The target was a peptidase domain protein from Euryarchaeota.

Target sequence: MVVLLLCTASAVVSAKELSVSLPGNGGYTITPGHSTGIIPLTVYNSITQGQTNWESKSVSSYITTLNVNLNWGNPSNSLQLTIYSPDGYVFGPYYDSSDGVTDGRIDLTIQNSNGIAEGTWSYKVYGYSVSGTQTYSI

Starting nanobody sequence, numbered sequentially along the chain: QLQLVESGGGLVQAGGSMRLSCAASGTIEDYLVGWHRQAPGKQRELVAKILRGNTYYDDSVKGRFTISRDNTKNTVYLQMNSLKVEDTAVYYCAAVDYDPHPTEYWGQGTQVTVSS

A model of the two together, with the target as the first chain:
């Protein structure tokens, strides 16, 4: 119960208190886990302690669900994920435990019944606590 | 502490142009940076923001204002063209870094006055 406050409170506070963000959530809902669907093309990279990597995903057609799967497979290291929509919304930062399991993955489903914004979605991957070099897929 | 300093404001005639600058005391390459404005008697409102290459503009300024950045100077610009009297406001620069904890930094503002 107390662990839930650690992750969800940070995400909610982030969205509400920052005035550079657009008002509201733009109709987006972020939930842990994957919806059913096709596995998209995976990108691989590496990261070290305190490093920031920018990854992206292009949305070029009408969809209502976008899955995000950051996987580094090593629960001894901690990465953070912040998601930037092309229509100006920001979600996160998310942690390994954001999907309810500490297993070296962040799995999120982004939904919007009005449609997922077309354009470039940016994913900021941050090496929050990393020993050596950590590889990941996204 | 990241510090932001706005400059470039002043008096301009309607239809004119002006460029605002937001100089940062350190690297802001990974920050979400926005310009806000507050007109007399109104709430502060987001005008434009930029992250890496993605830009957002309020509908009231689309096509007239352009936000851009120069990472070698740690500076974000707001080019304002076709200015209208209703653009009169104090313009504020803000920068946000979300990791490891969300932190928001603000400048002190620069006055823009558009005369008819």
């Amino acid at each position: 119960m107390v662990v839930l406050l650690l992750c969800t409170a940070s995400a909610v506070v982030s969205a509400k208190e920052l005035s550079v963000s657009l008002p509201g959530n733009g109709g987006y809902t972020i939930t842990p886990g994957h919806s059913t669907g096709i596995i998209p093309l995976t990108v691989y990279n590496s990261i070290t302690q305190g490093q920031t990597n920018w990854e992206s995903k292009s949305v070029s057609s009408y969809i209502t669900t976008l899955n995000v799967n950051l996987n580094w497979g090593n629960p001894s290291n901690s990465l953070q994920l912040t998601i930037y929509s092309p229509d100006g919304y920001v979600f996160g930062p998310y942690y390994d435990s954001s999907d309810g399991v500490t297993d070296g993955r962040i799995d999120l489903t982004i939904q919007n019944s009005n449609g997922i914004a077309e354009g470039t979605w940016s994913y900021k991957v941050y090496g929050y606590s990393v020993s050596g070099t950590q590889t990941y897929s996204i | 502490q990241l510090q932001l300093v706005e400059s470039g404001g002043g008096l301009v005639q309607a239809g004119g142009s002006m460029r605002l600058s937001c100089a940062a005391s350190g690297t802001i390459e990974d920050y979400l940076v926005g310009w806000h404005r507050q007109a007399p008697g109104k709430q502060r409102e987001l005008v434009a923001k930029i992250l890496r290459g993605n830009t957002y503009y309020d509908d009231s300024v689309k096509g007239r204002f352009t936000i851009s950045r120069d990472n070698t100077k740690n500076t974000v610009y707001l080019q304002m063209n076709s200015l209208k009297v209703e653009d009169t406001a104090v313009y504020y620069c803000a920068a946000v870094d979300y990791d490891p904890h969300p932190t928001e930094y603000w400048g002190q503002g620069t006055q823009v006055t558009v005369s008819s």

No experimental measurements were used; all structures and binding effects were computational predictions.

The first candidate carried Y56N in CDR2, where the binder's Tyr56 rested against target Leu22. Its predicted effect was to reduce binding sharply relative to the starting design, which remained the baseline. No reliable binding arrangement emerged, possibly because the small, polar asparagine could not replace the ring's hydrophobic contact in this sequence context.

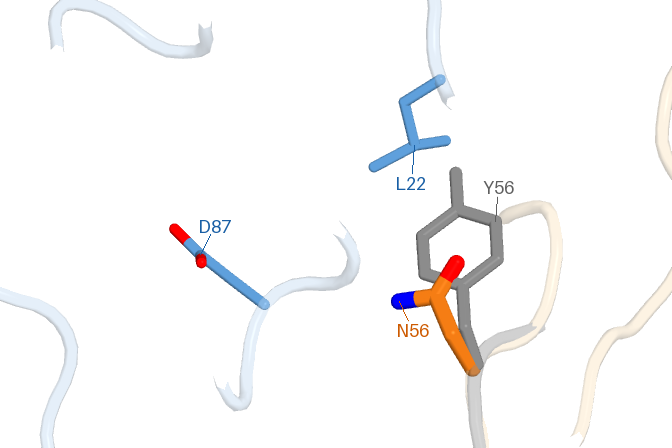
Y56N overlaid on the baseline pose, with the old side chain gray, the new one orange and target Leu22 and Asp87 blue. Only one of the repeated predictions is pictured each time, with dashes for its possible hydrogen bonds; a bond that most other predictions lack is treated as absent in the text.

Y56R exchanged the same tyrosine, and its contact with target Leu22, for a long, positively charged residue. The substitution made the nanobody bind far worse in the prediction and was dropped. The complex was uncertain, but a flexible charged group was plausibly a poor partner for leucine.

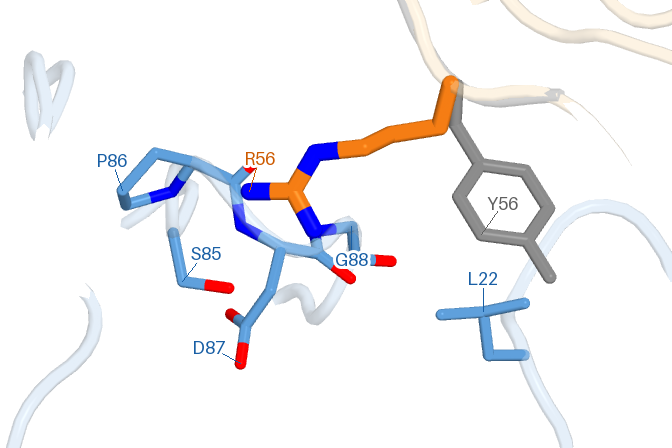
Y56R overlaid on the baseline pose, near target Leu22, Pro86 and Asp87.

A94K lengthened a residue at the base of CDR3 that only grazed target Val20. The candidate was classed as strongly reducing predicted affinity and was set aside. Its contacts could not be assigned; lysine may have brought too much bulk and charge beside a nonpolar side chain.

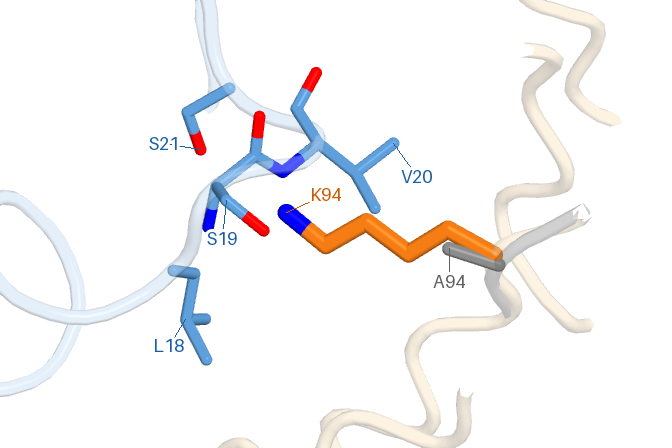
A94K overlaid on the baseline pose, beside target Leu18 to Ser21.

In CDR1, D30L replaced an aspartate that lay against target Trp54 and hydrogen-bonded to it. The result was a large loss of predicted binding, and Asp30 was retained. No dependable pose was obtained. Although similar in size, leucine cannot accept a side-chain hydrogen bond from the indole, which probably mattered.

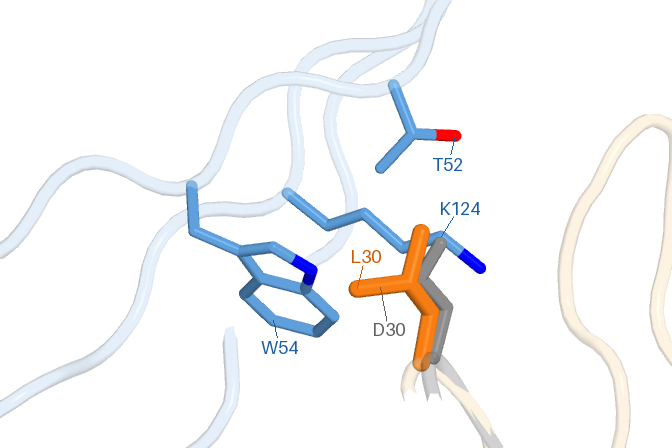
D30L overlaid on the baseline pose, near target Thr52, Trp54 and Lys124.

Y56N+P102Y altered both the tyrosine facing target Leu22 and a CDR3 proline lying against target Leu18 and Pro93. Together they made the nanobody bind better in the model, and this candidate became the baseline. Binder Asn56 and Asn54 both gained hydrogen bonds to the backbone of target Pro86. Tyr102 only brushed target Leu18 and Ser19, while binder Glu104 lost contact with that leucine. Since Y56N alone had fared badly, P102Y evidently changed how it was accommodated, although the tyrosine's slight contacts did not explain how.

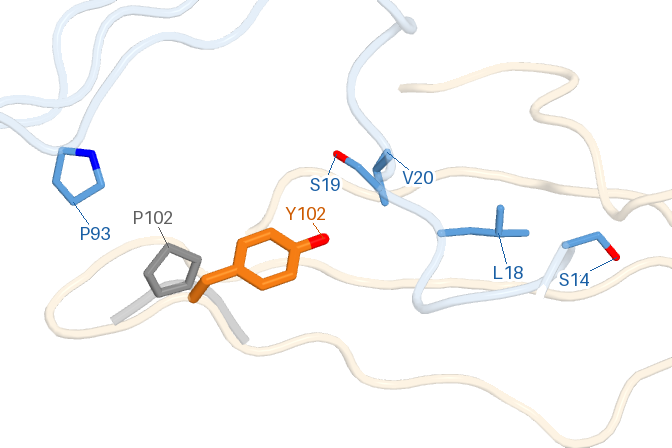
P102Y with target Leu18, Ser19 and Pro93.

Y98R+P100A changed the middle of CDR3. Tyr98 had covered target Thr82, Tyr84 and Val90, while Pro100 met target Tyr126 and Tyr128 and hydrogen-bonded through its backbone to target Gln80. The pair was classed as strongly affinity-reducing in the prediction and was rejected. The binder could not be placed reliably; lost ring packing at either position could have been responsible.

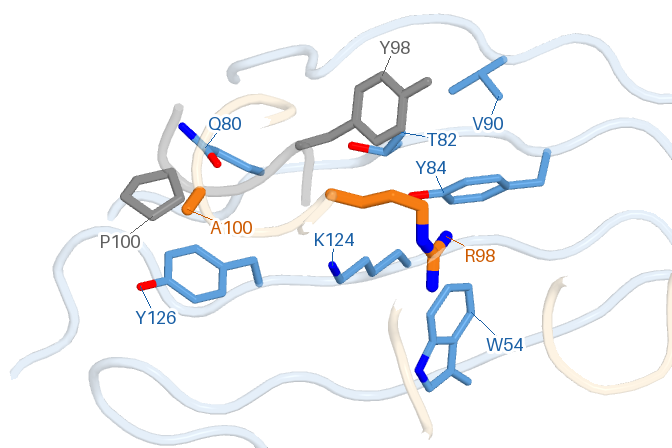
Y98R+P100A overlaid on the baseline pose, with target Gln80, Tyr84, Val90 and Tyr126.

R52P+D99G removed a CDR2 arginine lying against target Trp54 and a CDR3 aspartate that formed a salt bridge with target Lys124, hydrogen-bonded to target Thr82 and touched target Tyr126. Their joint effect was to weaken predicted binding greatly, so neither was kept. No trustworthy complex resulted. Both substitutions removed interacting groups and could alter loop flexibility, so their contributions were inseparable here.

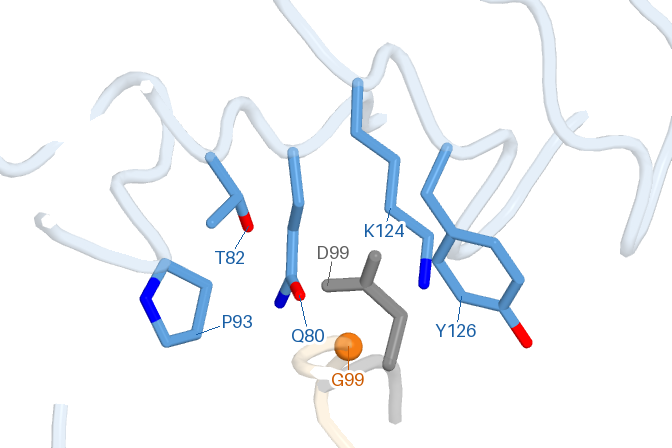
D99G with target Thr82, Lys124 and Tyr126.

L32Y enlarged a CDR1 leucine that contacted target Val20. It made the nanobody a better predicted binder and entered the baseline. Tyr32 reached target Tyr84 and Val90, while binder Asn54 switched its hydrogen bond from the backbone of target Pro86 to that of Thr120. The larger ring probably helped by covering a hydrophobic strand surface that leucine had not reached.

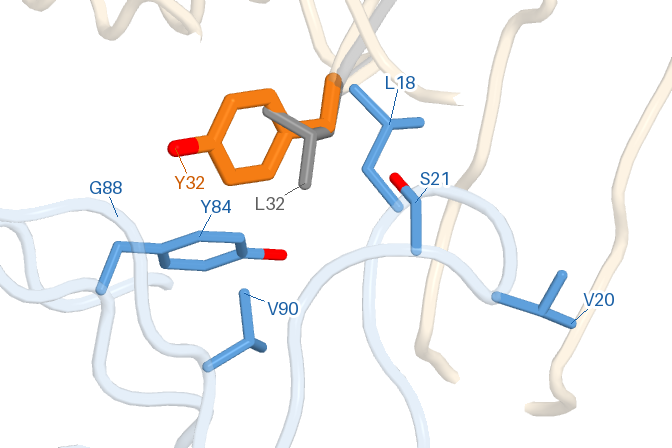
L32Y with target Val20, Tyr84 and Val90.

Y98D+Y102W replaced the tyrosine resting on target Tyr84 and Val90 and another that now skimmed target Lys16. This candidate fell among those with much lower predicted affinity and was discarded. Its contacts remained unresolved. A carboxylate on a hydrophobic patch was a likely cost, although the bulky tryptophan may also have contributed.

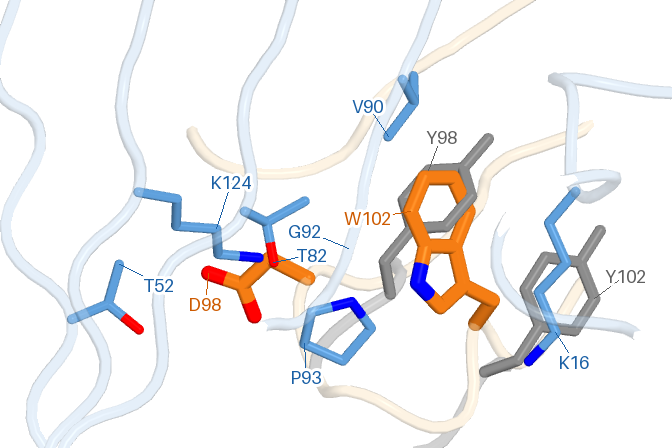
Y98D+Y102W overlaid on the baseline pose, with target Lys16, Thr82 and Val90.

R52F+V96F placed phenylalanines where Arg52 met target Trp54 and where CDR3 Val96 lightly touched target Leu18. The effect was a steep fall in computed binding, and the baseline stood. Without a credible pose, loss of the arginine's interaction could not be distinguished from crowding at position 96.

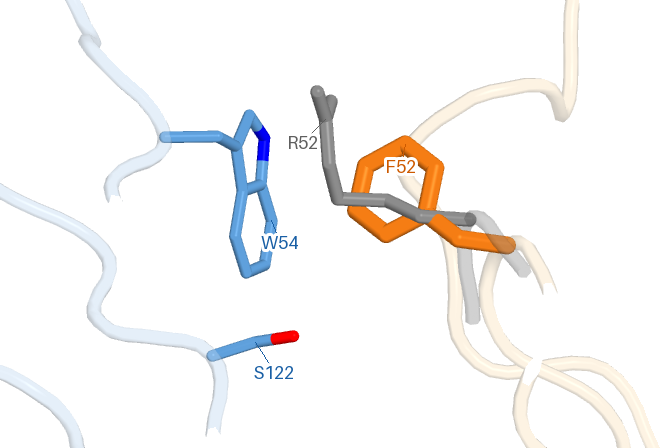
R52F with target Trp54 and Ser122.

R52P alone then removed the arginine beside target Trp54. It made the nanobody bind far worse in the model and was not adopted. The complex was again uncertain. Proline may have distorted CDR2, or the loop may have needed arginine's cationic group against the aromatic ring.

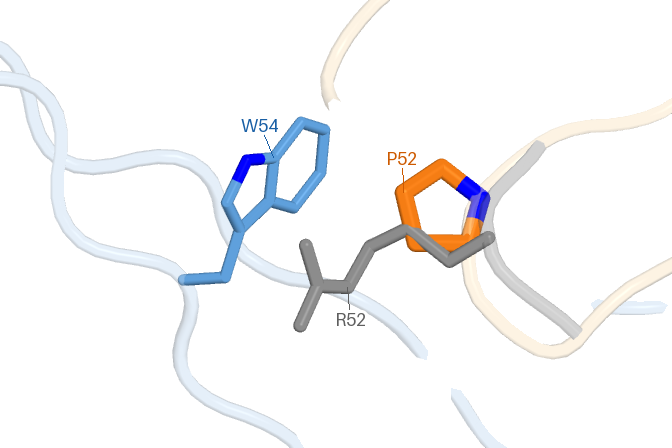
R52P overlaid on the baseline pose, beside target Trp54.

N54T changed the CDR2 asparagine that hydrogen-bonded to the backbone of target Thr120. It was classed as roughly neutral for predicted affinity, and Asn54 stayed. Thr54 leaned on target Pro86 instead, suggesting that a small packing contact could offset the lost bond.

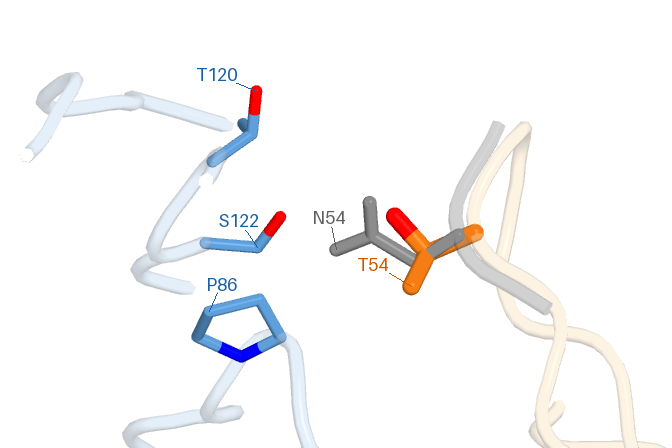
N54T with target Pro86, Thr120 and Ser122.

Y102P restored the starting proline in place of a tyrosine that made only glancing contact with target Lys16. Its effect was to strengthen predicted binding, and it was carried forward. Pro102 settled against target Lys16 and Leu18, binder Tyr98 gained contact with target Ala15, and binder Glu104 hydrogen-bonded to the side chain and backbone of target Ser19. With Tyr32 present, the compact, rigid proline may have seated CDR3 more closely.

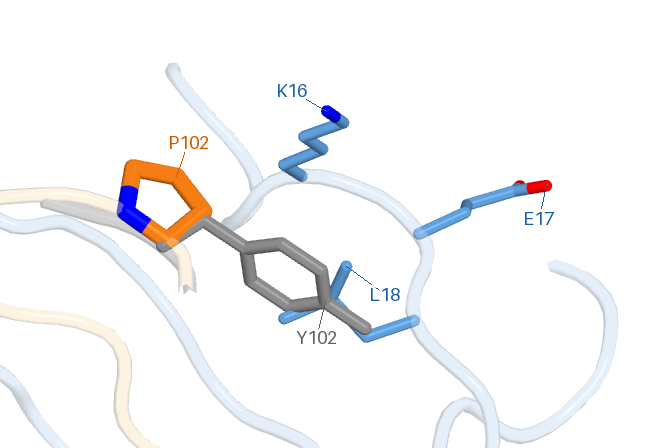
Y102P with target Lys16, Glu17 and Leu18.

Y98R, on its own, replaced a ring that now touched target Ala15, Leu18, Tyr84 and Val90. The nanobody was predicted to bind far worse, so Tyr98 was retained. No convincing pose was found, consistent with this largely nonpolar surface preferring an aromatic ring to a charge.

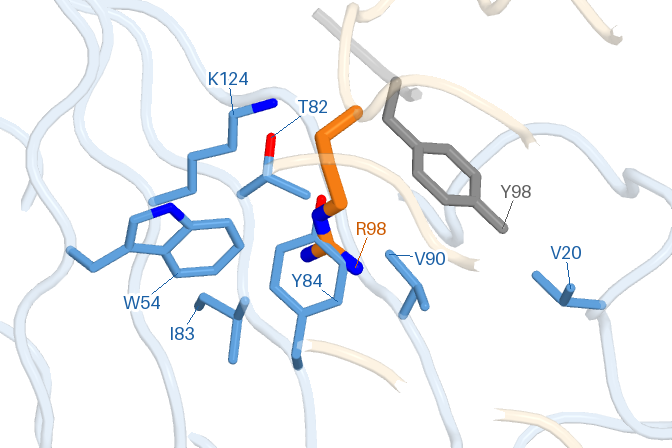
Y98R overlaid on the baseline pose, with target Thr82, Tyr84 and Val90.

R52P was applied to the updated baseline, in which Arg52 still lay against target Trp54. It was again classed as severely reducing predicted affinity and was left out. The binder's placement was unreliable, suggesting that the improved CDR3 could not compensate for this change in CDR2.

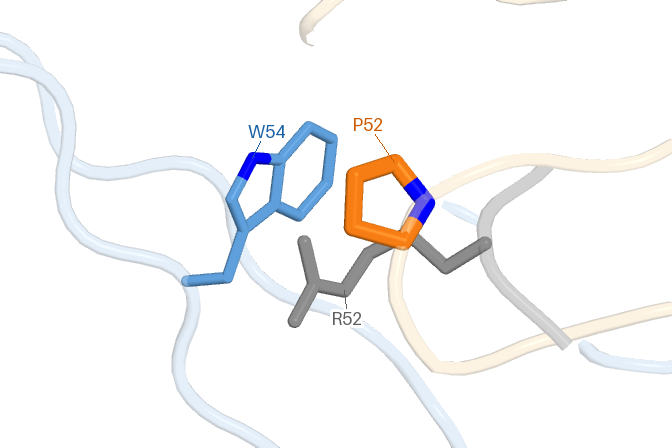
R52P with target Trp54.

D99N neutralized the aspartate that paired with target Lys124, hydrogen-bonded to target Thr82 and touched target Tyr126. Its effect was to lower predicted binding greatly, and Asp99 was kept. Asn99 still contacted target Lys124 and Tyr126 and hydrogen-bonded to target Gln80 and Lys124, but the salt bridge and the Thr82 bond disappeared. Other contacts shifted: binder Pro100, for example, lost target Tyr126 while gaining a backbone hydrogen bond to target Gln80. Because asparagine nearly matches aspartate in shape, the missing charge was the likeliest cause.

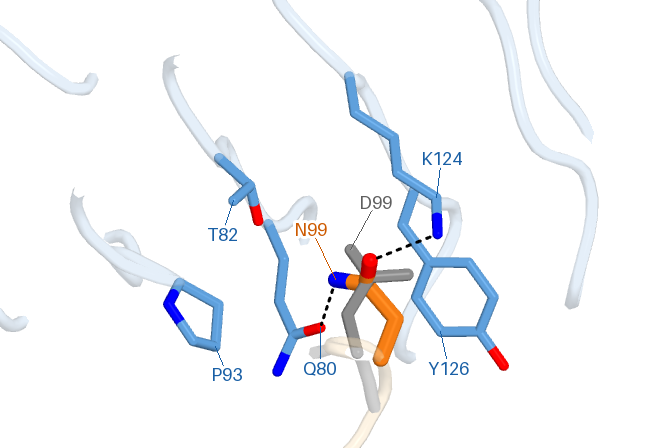
D99N with target Gln80, Thr82, Lys124 and Tyr126.

The best design overall carried L32Y+Y56N. Its interface was modelled with confidence, and it was predicted to bind far better than the starting nanobody.

Final sequence: QLQLVESGGGLVQAGGSMRLSCAASGTIEDYYVGWHRQAPGKQRELVAKILRGNTNYDDSVKGRFTISRDNTKNTVYLQMNSLKVEDTAVYYCAAVDYDPHPTEYWGQGTQVTVSS

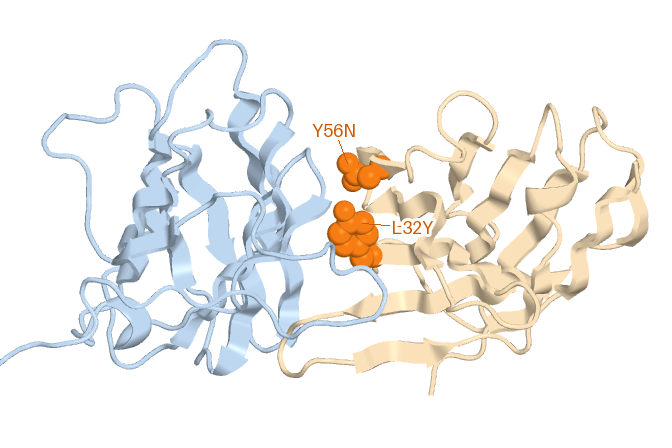
The final complex, with the target pale blue, the binder pale orange and the L32Y+Y56N side chains as orange spheres.

Taken together, the predictions favored tyrosines at binder positions 32 and 98 over target Tyr84 and Val90, and a negative charge at position 99 facing target Lys124, which also paired with binder Asp97. Around target Trp54, they favored a hydrogen-bond acceptor at position 30 and arginine at 52. Binder Lys49, Leu51 and Glu104 supplied further contacts but were never varied, while position 54 accepted either asparagine or threonine. Other preferences depended on context: Asn56, which bonded to the target backbone, was unfavorable alone but accommodated alongside Tyr102 or Tyr32, and proline was preferred at 102 once Tyr32 was present. The predictions argued against a charged residue at 98, neutralizing Asp99, proline at 52, leucine at 30, arginine at 56 and lysine in place of the small Ala94.